Q: What is the target?

A: It is an ANTAR domain-containing protein from Mycolicibacterium elephantis, possibly just one domain of it.

Q: Here is the target sequence: MTSPHRFGRTIGRQGLDTAEGVLVALRQCTVDEAFQEMIRAAHQHRVPLFTLADALVSAAGAAEVHRLDCADAARRAVIAEWGPLLSAVPRATLE

And here is the starting minibinder, 70 residues long: SKSPLELMRALVKEIGPGVITLRRGELILKEAKSAADIRFIFADVPEIESSPRAKELFDQLLAAVAAANQ

Co-folded model of the target and the binder:
Amino acid sequence: MTSPHRFGRTIGRQGLDTAEGVLVALRQCTVDEAFQEMIRAAHQHRVPLFTLADALVSAAGAAEVHRLDCADAARRAVIAEWGPLLSAVPRATLE
Amino acid sequence: SKSPLELMRALVKEIGPGVITLRRGELILKEAKSAADIRFIFADVPEIESSPRAKELFDQLLAAVAAANQ
Repeated sequence: MTSPHRFGRTIGRQGLDTAEGVLVALRQCTVDEAFQEMIRAAHQHRVPLFTLADALVSAAGAAEVHRLDCADAARRAVIAEWGPLLSAVPRATLE
Repeated sequence: SKSPLELMRALVKEIGPGVITLRRGELILKEAKSAADIRFIFADVPEIESSPRAKELFDQLLAAVAAANQ
């Protein structure tokens, strides 16, 4: 089977909830503030909201953000907006 | 004539709160500055295109937002 193009599909409606949780942890802000930040980022970078949310969730789980398998525009937006915050978070050692 | 908020509420009901909750719709209206911004935010939401009623509500929402910004 051919490999699909590798923009992350929006992981359904749950993707927004997960992305908000990432920002709440990164910013120590409210859920509403996290969502407002995501709207502004999508707006500023001209990336659809759910596409941006999927890219942010993927980046939060990735060892190296520059290797994300997602739309170039969404990856660039995540790096521009949250790259330093994502790099500052220690990797989980649980398991 | 319905306000942008009333139209957003109707749209959320039509496509389902699992897609965008009512509260998120309200926040979108607070942050978006134009109908074009709202169009970009919802560009990857297929539930709007799959329902003639949702499409109608979305078009009315965009028109109401454009009118409010004149």

Where is the site?

A: It spans a helical surface of the target, including Leu16, Phe35, Ile39, His43, Leu49 and Phe50, and the loop from Arg46 to Pro48. All structures and binding outcomes here are computed, not measured. Each step changes the binder and is compared with the current lead, the best design so far.

Q: Does serine in place of Ala32 make the binder stickier?

A: Yes, it is predicted to be far stickier, and becomes the current lead. Alanine in this loop has no steady partner, whereas serine hydrogen-bonds to target His43. Binder Asp37 loses its own bond to that histidine, while binder Ile41 gains packing against it. The small hydroxyl probably helps seat this region.

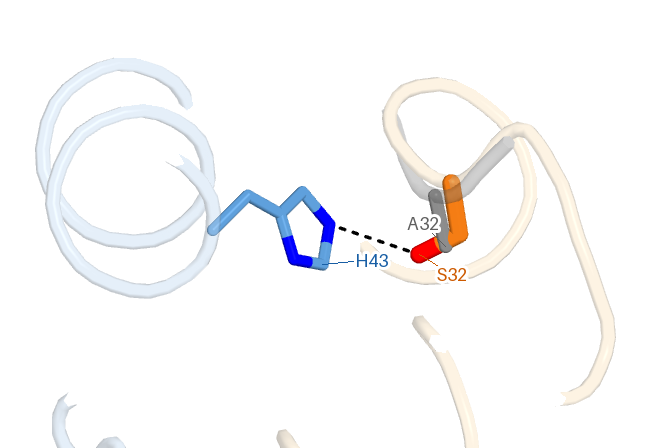
Serine (orange) in place of Ala32 (gray), with target His43 (blue). Throughout, dashed lines are the polar contacts of just the one model drawn; the text counts only contacts that most of the models share.

Q: Is weaker binding predicted with leucine in place of both Asp44 and Val45, and tyrosine in place of Glu47?

A: Yes, far weaker binding is predicted, with no reliable bound arrangement. In the current lead, loop residues Asp44 and Val45 rest on target Phe50, Asp44 hydrogen-bonds to target Thr51, and Glu47 in helix 4 pairs with target Arg13. Losing polar links may matter, but no single change can be blamed.

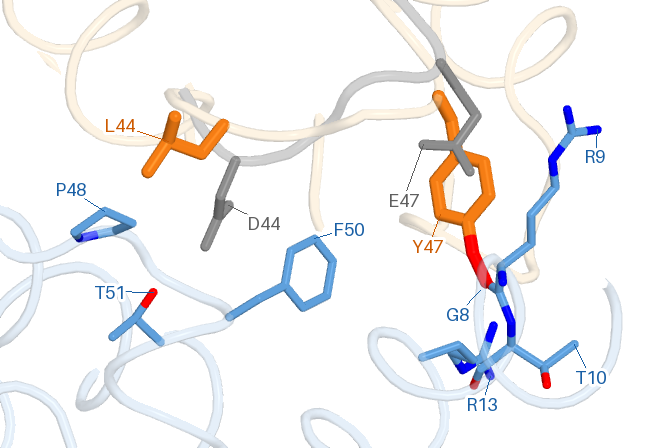
Leucine in place of Asp44 and tyrosine in place of Glu47, with target Arg13, Phe50 and Thr51.

Q: Does asparagine in place of Phe40 hurt or help?

A: It helps predicted binding and is carried forward. In helix 3, phenylalanine lies against target Arg46, Val47 and Pro48. Asparagine keeps the Arg46 contact and hydrogen-bonds to the target backbone at Ala42 and Val47, while binder Ile41 gains a backbone bond to target Leu49. An amide seems to suit these available backbone groups.

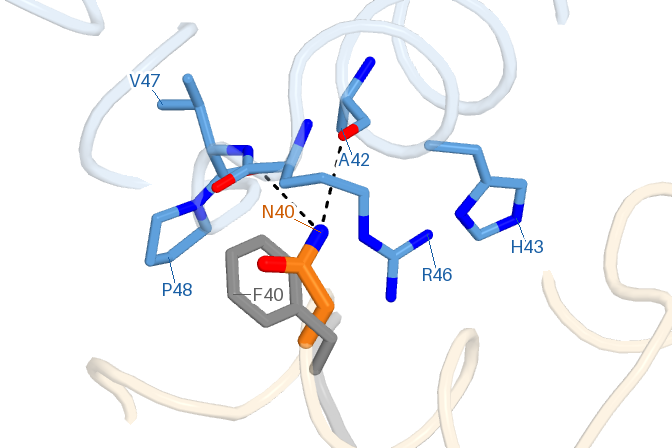
Asparagine in place of Phe40, with target Ala42, Arg46 and Val47.

Q: Is predicted affinity lost or gained with aspartate in place of Arg24?

A: Neither, by prediction, so arginine stays. From helix 2, it forms salt bridges with target Asp17 and Glu20. Aspartate gives these up and brings a like charge near Glu20, though it still meets target Phe35 and binder Thr21 now touches target Arg13. The contacts don't readily explain the tie.

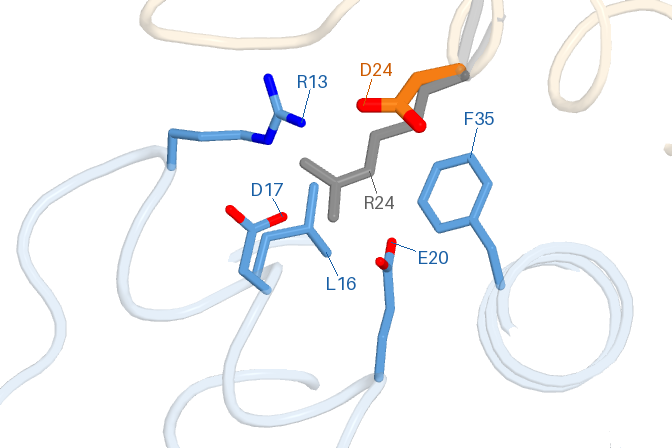
Aspartate in place of Arg24, with target Asp17, Glu20 and Phe35.

Q: Does arginine in place of Asp44 favor binding or disfavor it?

A: It disfavors modelled binding. Aspartate sits against target Pro48 and Phe50, hydrogen-bonding to Thr51 and the nearby backbone, while arginine finds no lasting contact. A short hydrogen-bond acceptor probably fits here better than a long, positive side chain.

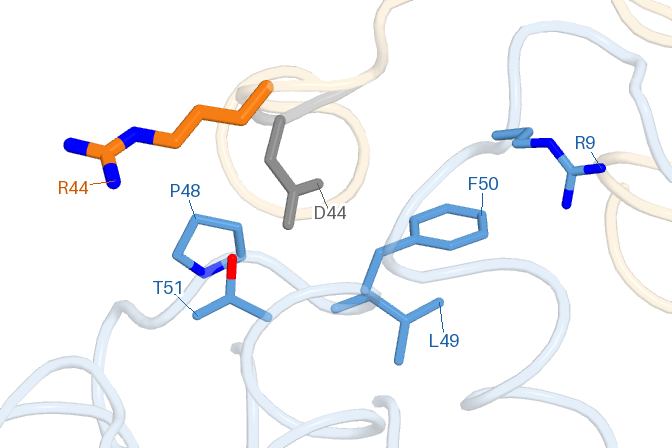
Arginine in place of Asp44, with target Pro48, Phe50 and Thr51.

Q: Is modelled binding tighter with glutamate in place of Ile41?

A: No, it is predicted to be far looser, and the binder cannot be placed with confidence. This helix 3 isoleucine nestles among target Ile39, His43 and Leu49, a largely nonpolar patch where burying a charge is likely costly.

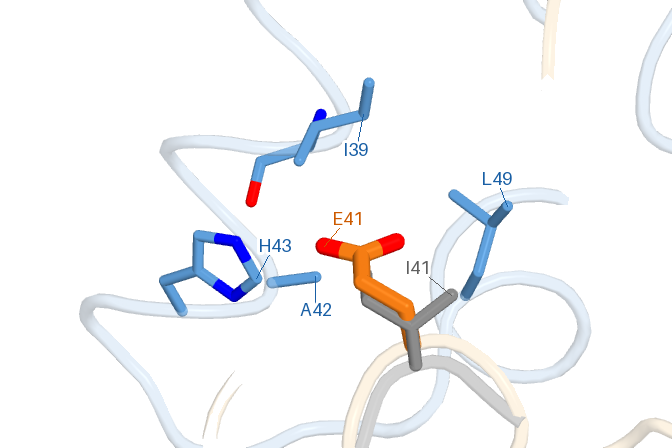
Glutamate in place of Ile41, overlaid on the earlier pose, with target Ile39, His43 and Leu49.

Q: Does leucine in place of Ala36 make the binder stickier?

A: No, about equally sticky in the prediction. This helix 3 alanine bonds to target Arg46 through its backbone. Leucine only grazes that arginine, so its bulk apparently adds little.

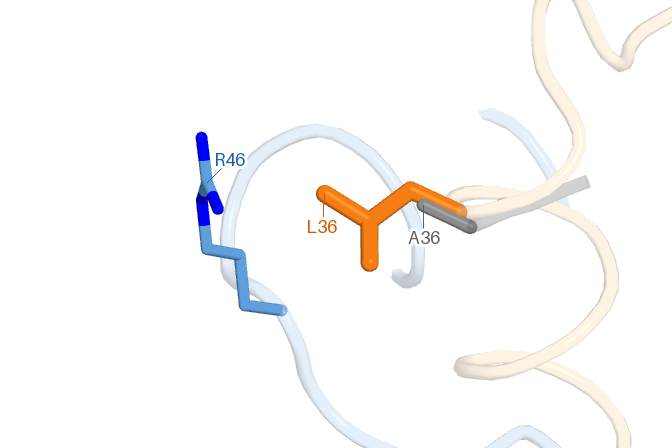
Leucine in place of Ala36, with target Arg46.

Q: Is weaker binding expected with glutamine in place of Pro46?

A: No, comparable binding is expected. Proline in helix 4 leans on target Arg6, and glutamine just brushes His5 and Arg6, suggesting that this end of the target contributes little.

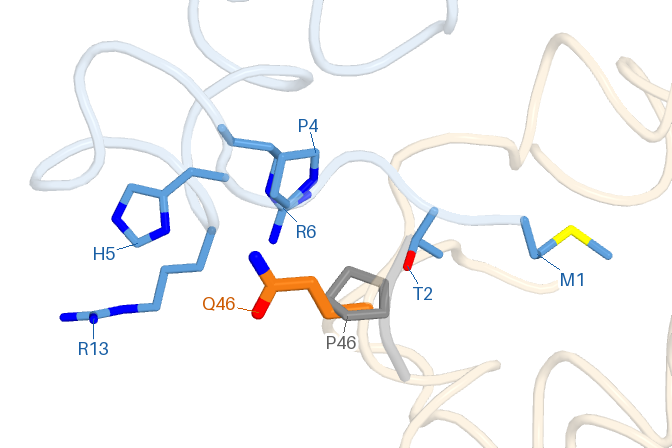
Glutamine in place of Pro46, with target His5 and Arg6.

Q: Take glutamate in place of Gly18, serine in place of Thr21 and glutamine in place of Arg24. Do they hurt or help?

A: They help predicted binding, and all three enter the current lead. In the binder's loop, Glu18 makes a backbone-to-backbone bond with target Arg13 and Ser21 packs against it, where their predecessors make little contact. Gln24 trades salt bridges for hydrogen bonds to target Asp17 and Glu20, still resting on Leu16 and Phe35. Binder Val19 also gains a backbone bond to target Arg13, and binder Arg23 a salt bridge to target Glu20. The credit belongs to the set.

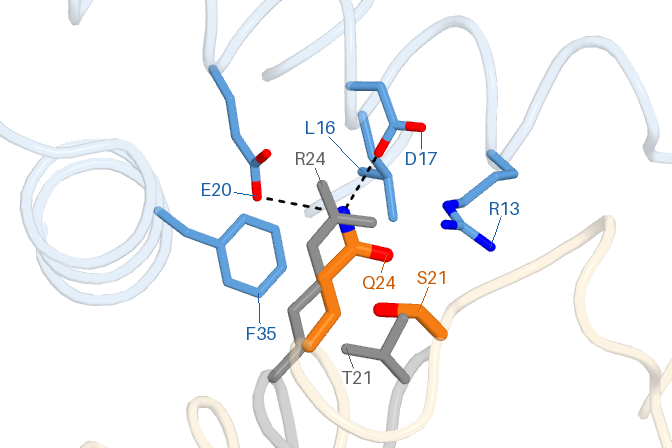
Glutamine in place of Arg24 and serine in place of Thr21, with target Arg13, Asp17 and Glu20.

Q: Does aspartate in place of Glu18 lose or gain predicted affinity?

A: Neither, as computed. The bond to target Arg13 persists, plausibly because it uses only backbone atoms, although binder Arg23 loses its bridge to target Glu20.

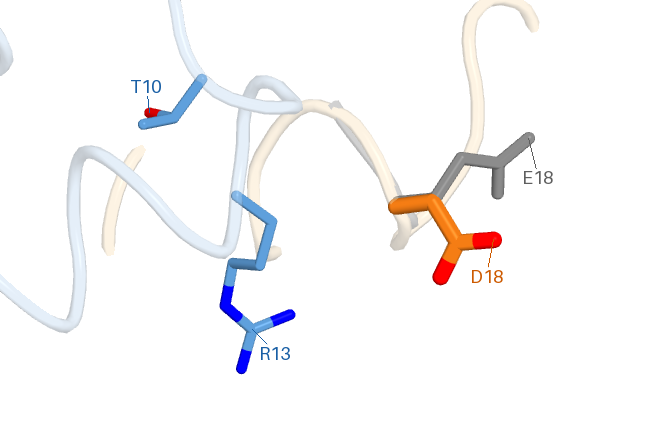
Aspartate in place of Glu18, with target Thr10 and Arg13.

Q: Does phenylalanine in place of Gln24 favor or disfavor binding?

A: It strongly disfavors predicted binding, leaving no dependable model of the complex. The ring cannot reproduce glutamine's hydrogen bonds to target Asp17 and Glu20. Since aspartate is tolerated here in an earlier step, rigid, nonpolar bulk may be the larger problem.

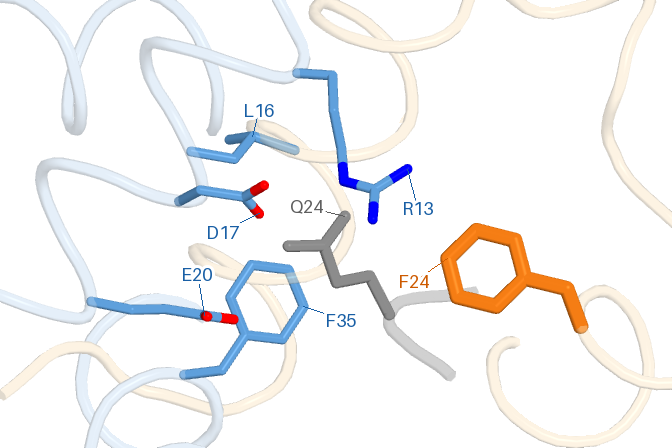
Phenylalanine in place of Gln24, overlaid on the earlier pose, with target Leu16, Asp17, Glu20 and Phe35.

Q: Does tryptophan in place of Val45 tighten binding?

A: No, modelled binding is looser. Both residues contact target Phe50, but with tryptophan, binder Pro17, Ile20 and Arg23 lose contacts with target Arg13, Leu16 and Glu20, respectively. The large ring may nudge the binder out of position.

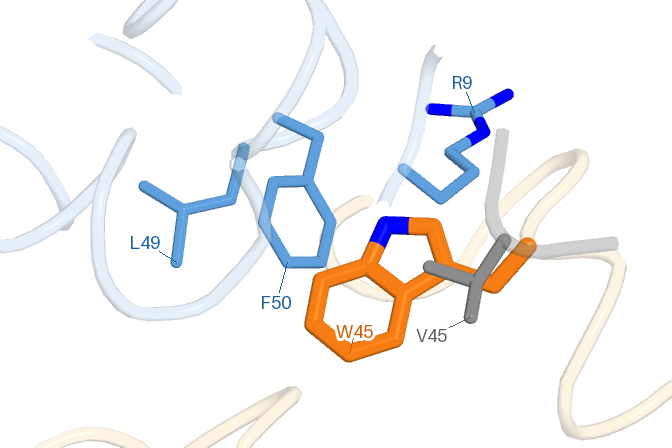
Tryptophan in place of Val45, with target Leu49 and Phe50.

Q: Is the binder stickier with aspartate in place of Glu47?

A: No, it is predicted to be about as sticky. Glutamate now only skims target Arg9, and the shorter aspartate has no steady partner, so little seems at stake.

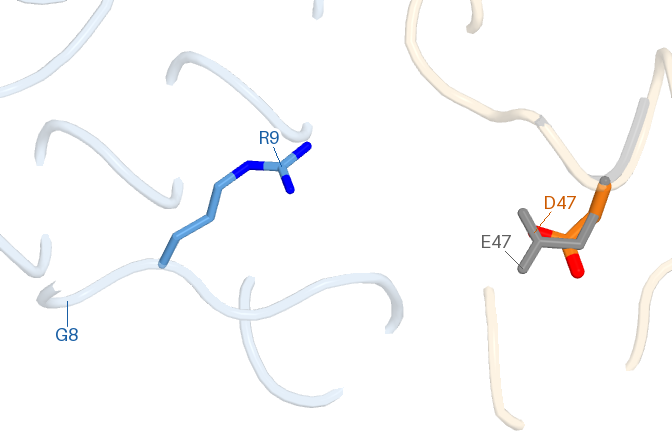
Aspartate in place of Glu47, with target Gly8 and Arg9.

Q: Would weaker binding be expected with glutamate in place of Val19, and tyrosine in place of both Arg23 and Ser32?

A: Yes, much weaker binding is expected, and the binder's placement becomes uncertain. In the current lead, Val19 touches target Phe50, Arg23 bridges to target Glu20 and Asp32, and Ser32 bonds to target His43. Each change could disrupt a good chemical match, but their effects cannot be separated.

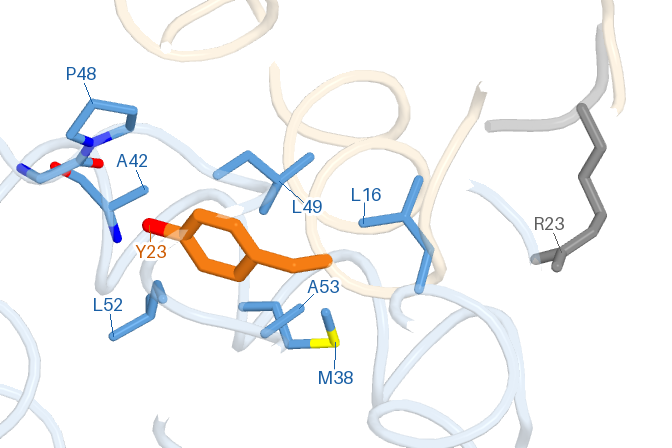
Tyrosine in place of Arg23, overlaid on the earlier pose, with target residues including Leu16, Met38 and Leu49.

Q: Say whether glutamate in place of Pro46 hurts or helps.

A: Neither, in the prediction. Proline, now against target Arg9, gives way to a glutamate against target Phe7. These shifting partners suggest a loosely held edge of the interface.

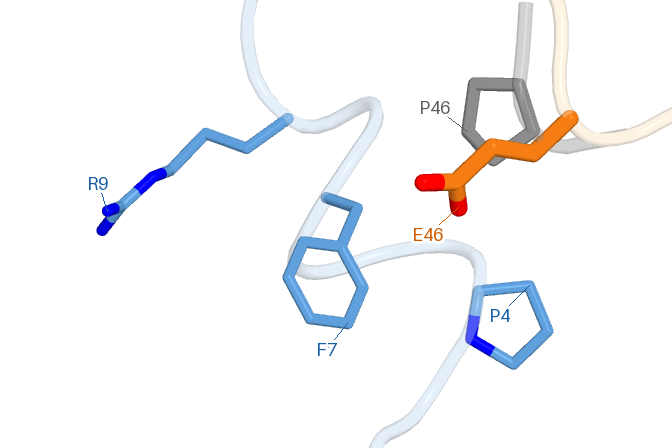
Glutamate in place of Pro46, with target Phe7 and Arg9.

Q: Is computed affinity lost or gained with valine in place of Ser32, tyrosine in place of Ile41 and leucine in place of Ala43?

A: Predicted affinity falls. Valine lacks serine's hydrogen bond to target His43. Tyrosine adds contacts with target Ile39 and Ala42, and leucine in the loop meets target Pro48 as alanine does. Meanwhile, binder Glu31, Asp37 and Asn40 lose polar links to the target. The added contacts apparently cannot offset the disturbed network, though no change is tested alone.

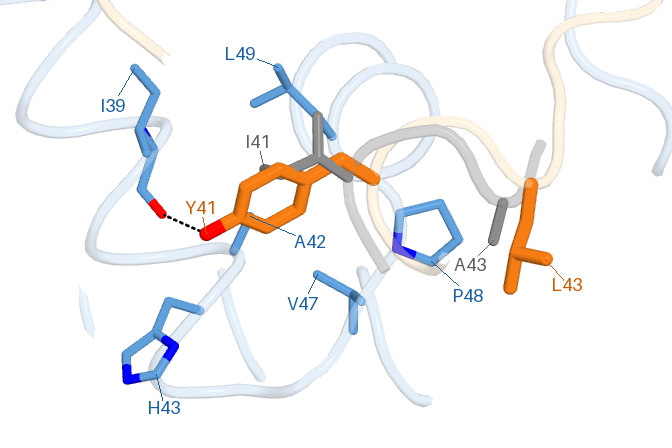
Tyrosine in place of Ile41 and leucine in place of Ala43, with target Ile39, His43 and Pro48.

Q: Does glutamine in place of Glu47 favor binding or disfavor it?

A: Neither, it seems from the prediction. Both side chains lightly touch target Arg9, and glutamine also grazes target Ile11, so the negative charge appears dispensable.

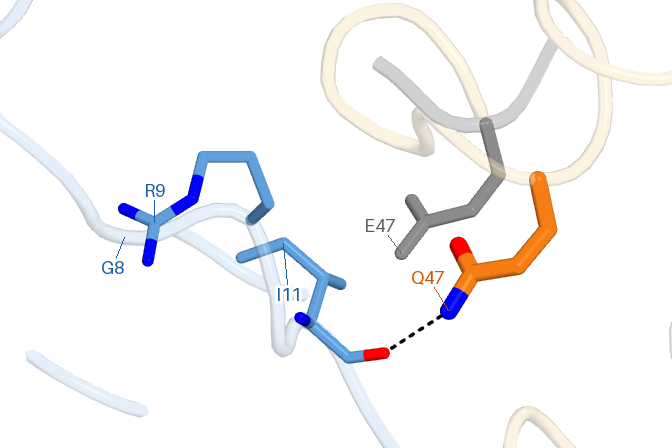
Glutamine in place of Glu47, with target Arg9 and Ile11.

Q: Which design ranks best overall?

A: The one carrying Glu18, Ser21, Gln24, Ser32 and Asn40. It is predicted to bind far better than the start, with a confidently modelled interface.

Its sequence is: SKSPLELMRALVKEIGPEVISLRQGELILKESKSAADIRNIFADVPEIESSPRAKELFDQLLAAVAAANQ

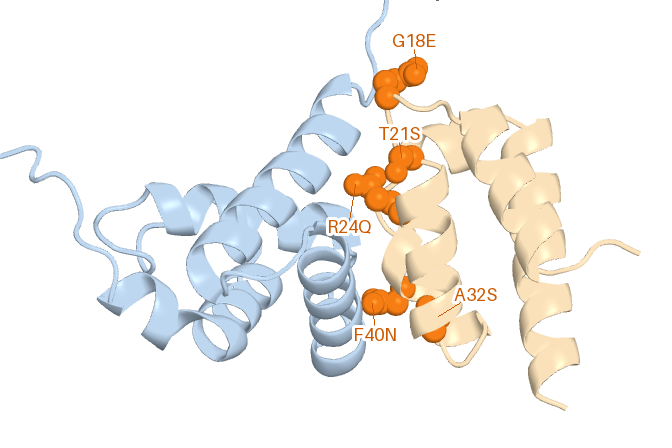
The whole final complex, with the target pale blue, the binder pale orange and side chains that differ from the start as orange spheres.

Q: What does this target want from a binder?

A: The predictions favor compact nonpolar contacts surrounded by well-placed hydrogen bonds. Binder Ile41 covers target His43 and Leu49, while binder Val19, Ile20 and Val45 gather around target Phe50. Binder Leu27 and Ile28 cover target Phe35, and binder Glu31 pairs with target Arg40, although those three positions and Ile20 are never varied.

Among the binder's polar residues, the clearest preferences are serine at 32 for target His43, asparagine at 40 for the target backbone, and aspartate at 44 for target Thr51. Binder Glu18, Ser21 and Gln24 are favored as a group, facing target Arg13, Asp17 and Glu20. Binder positions 36, 46 and 47 appear indifferent to the single changes tried.

The predictions argue against a negative charge at binder position 41, arginine at 44, and large aromatic rings at 24 or 45.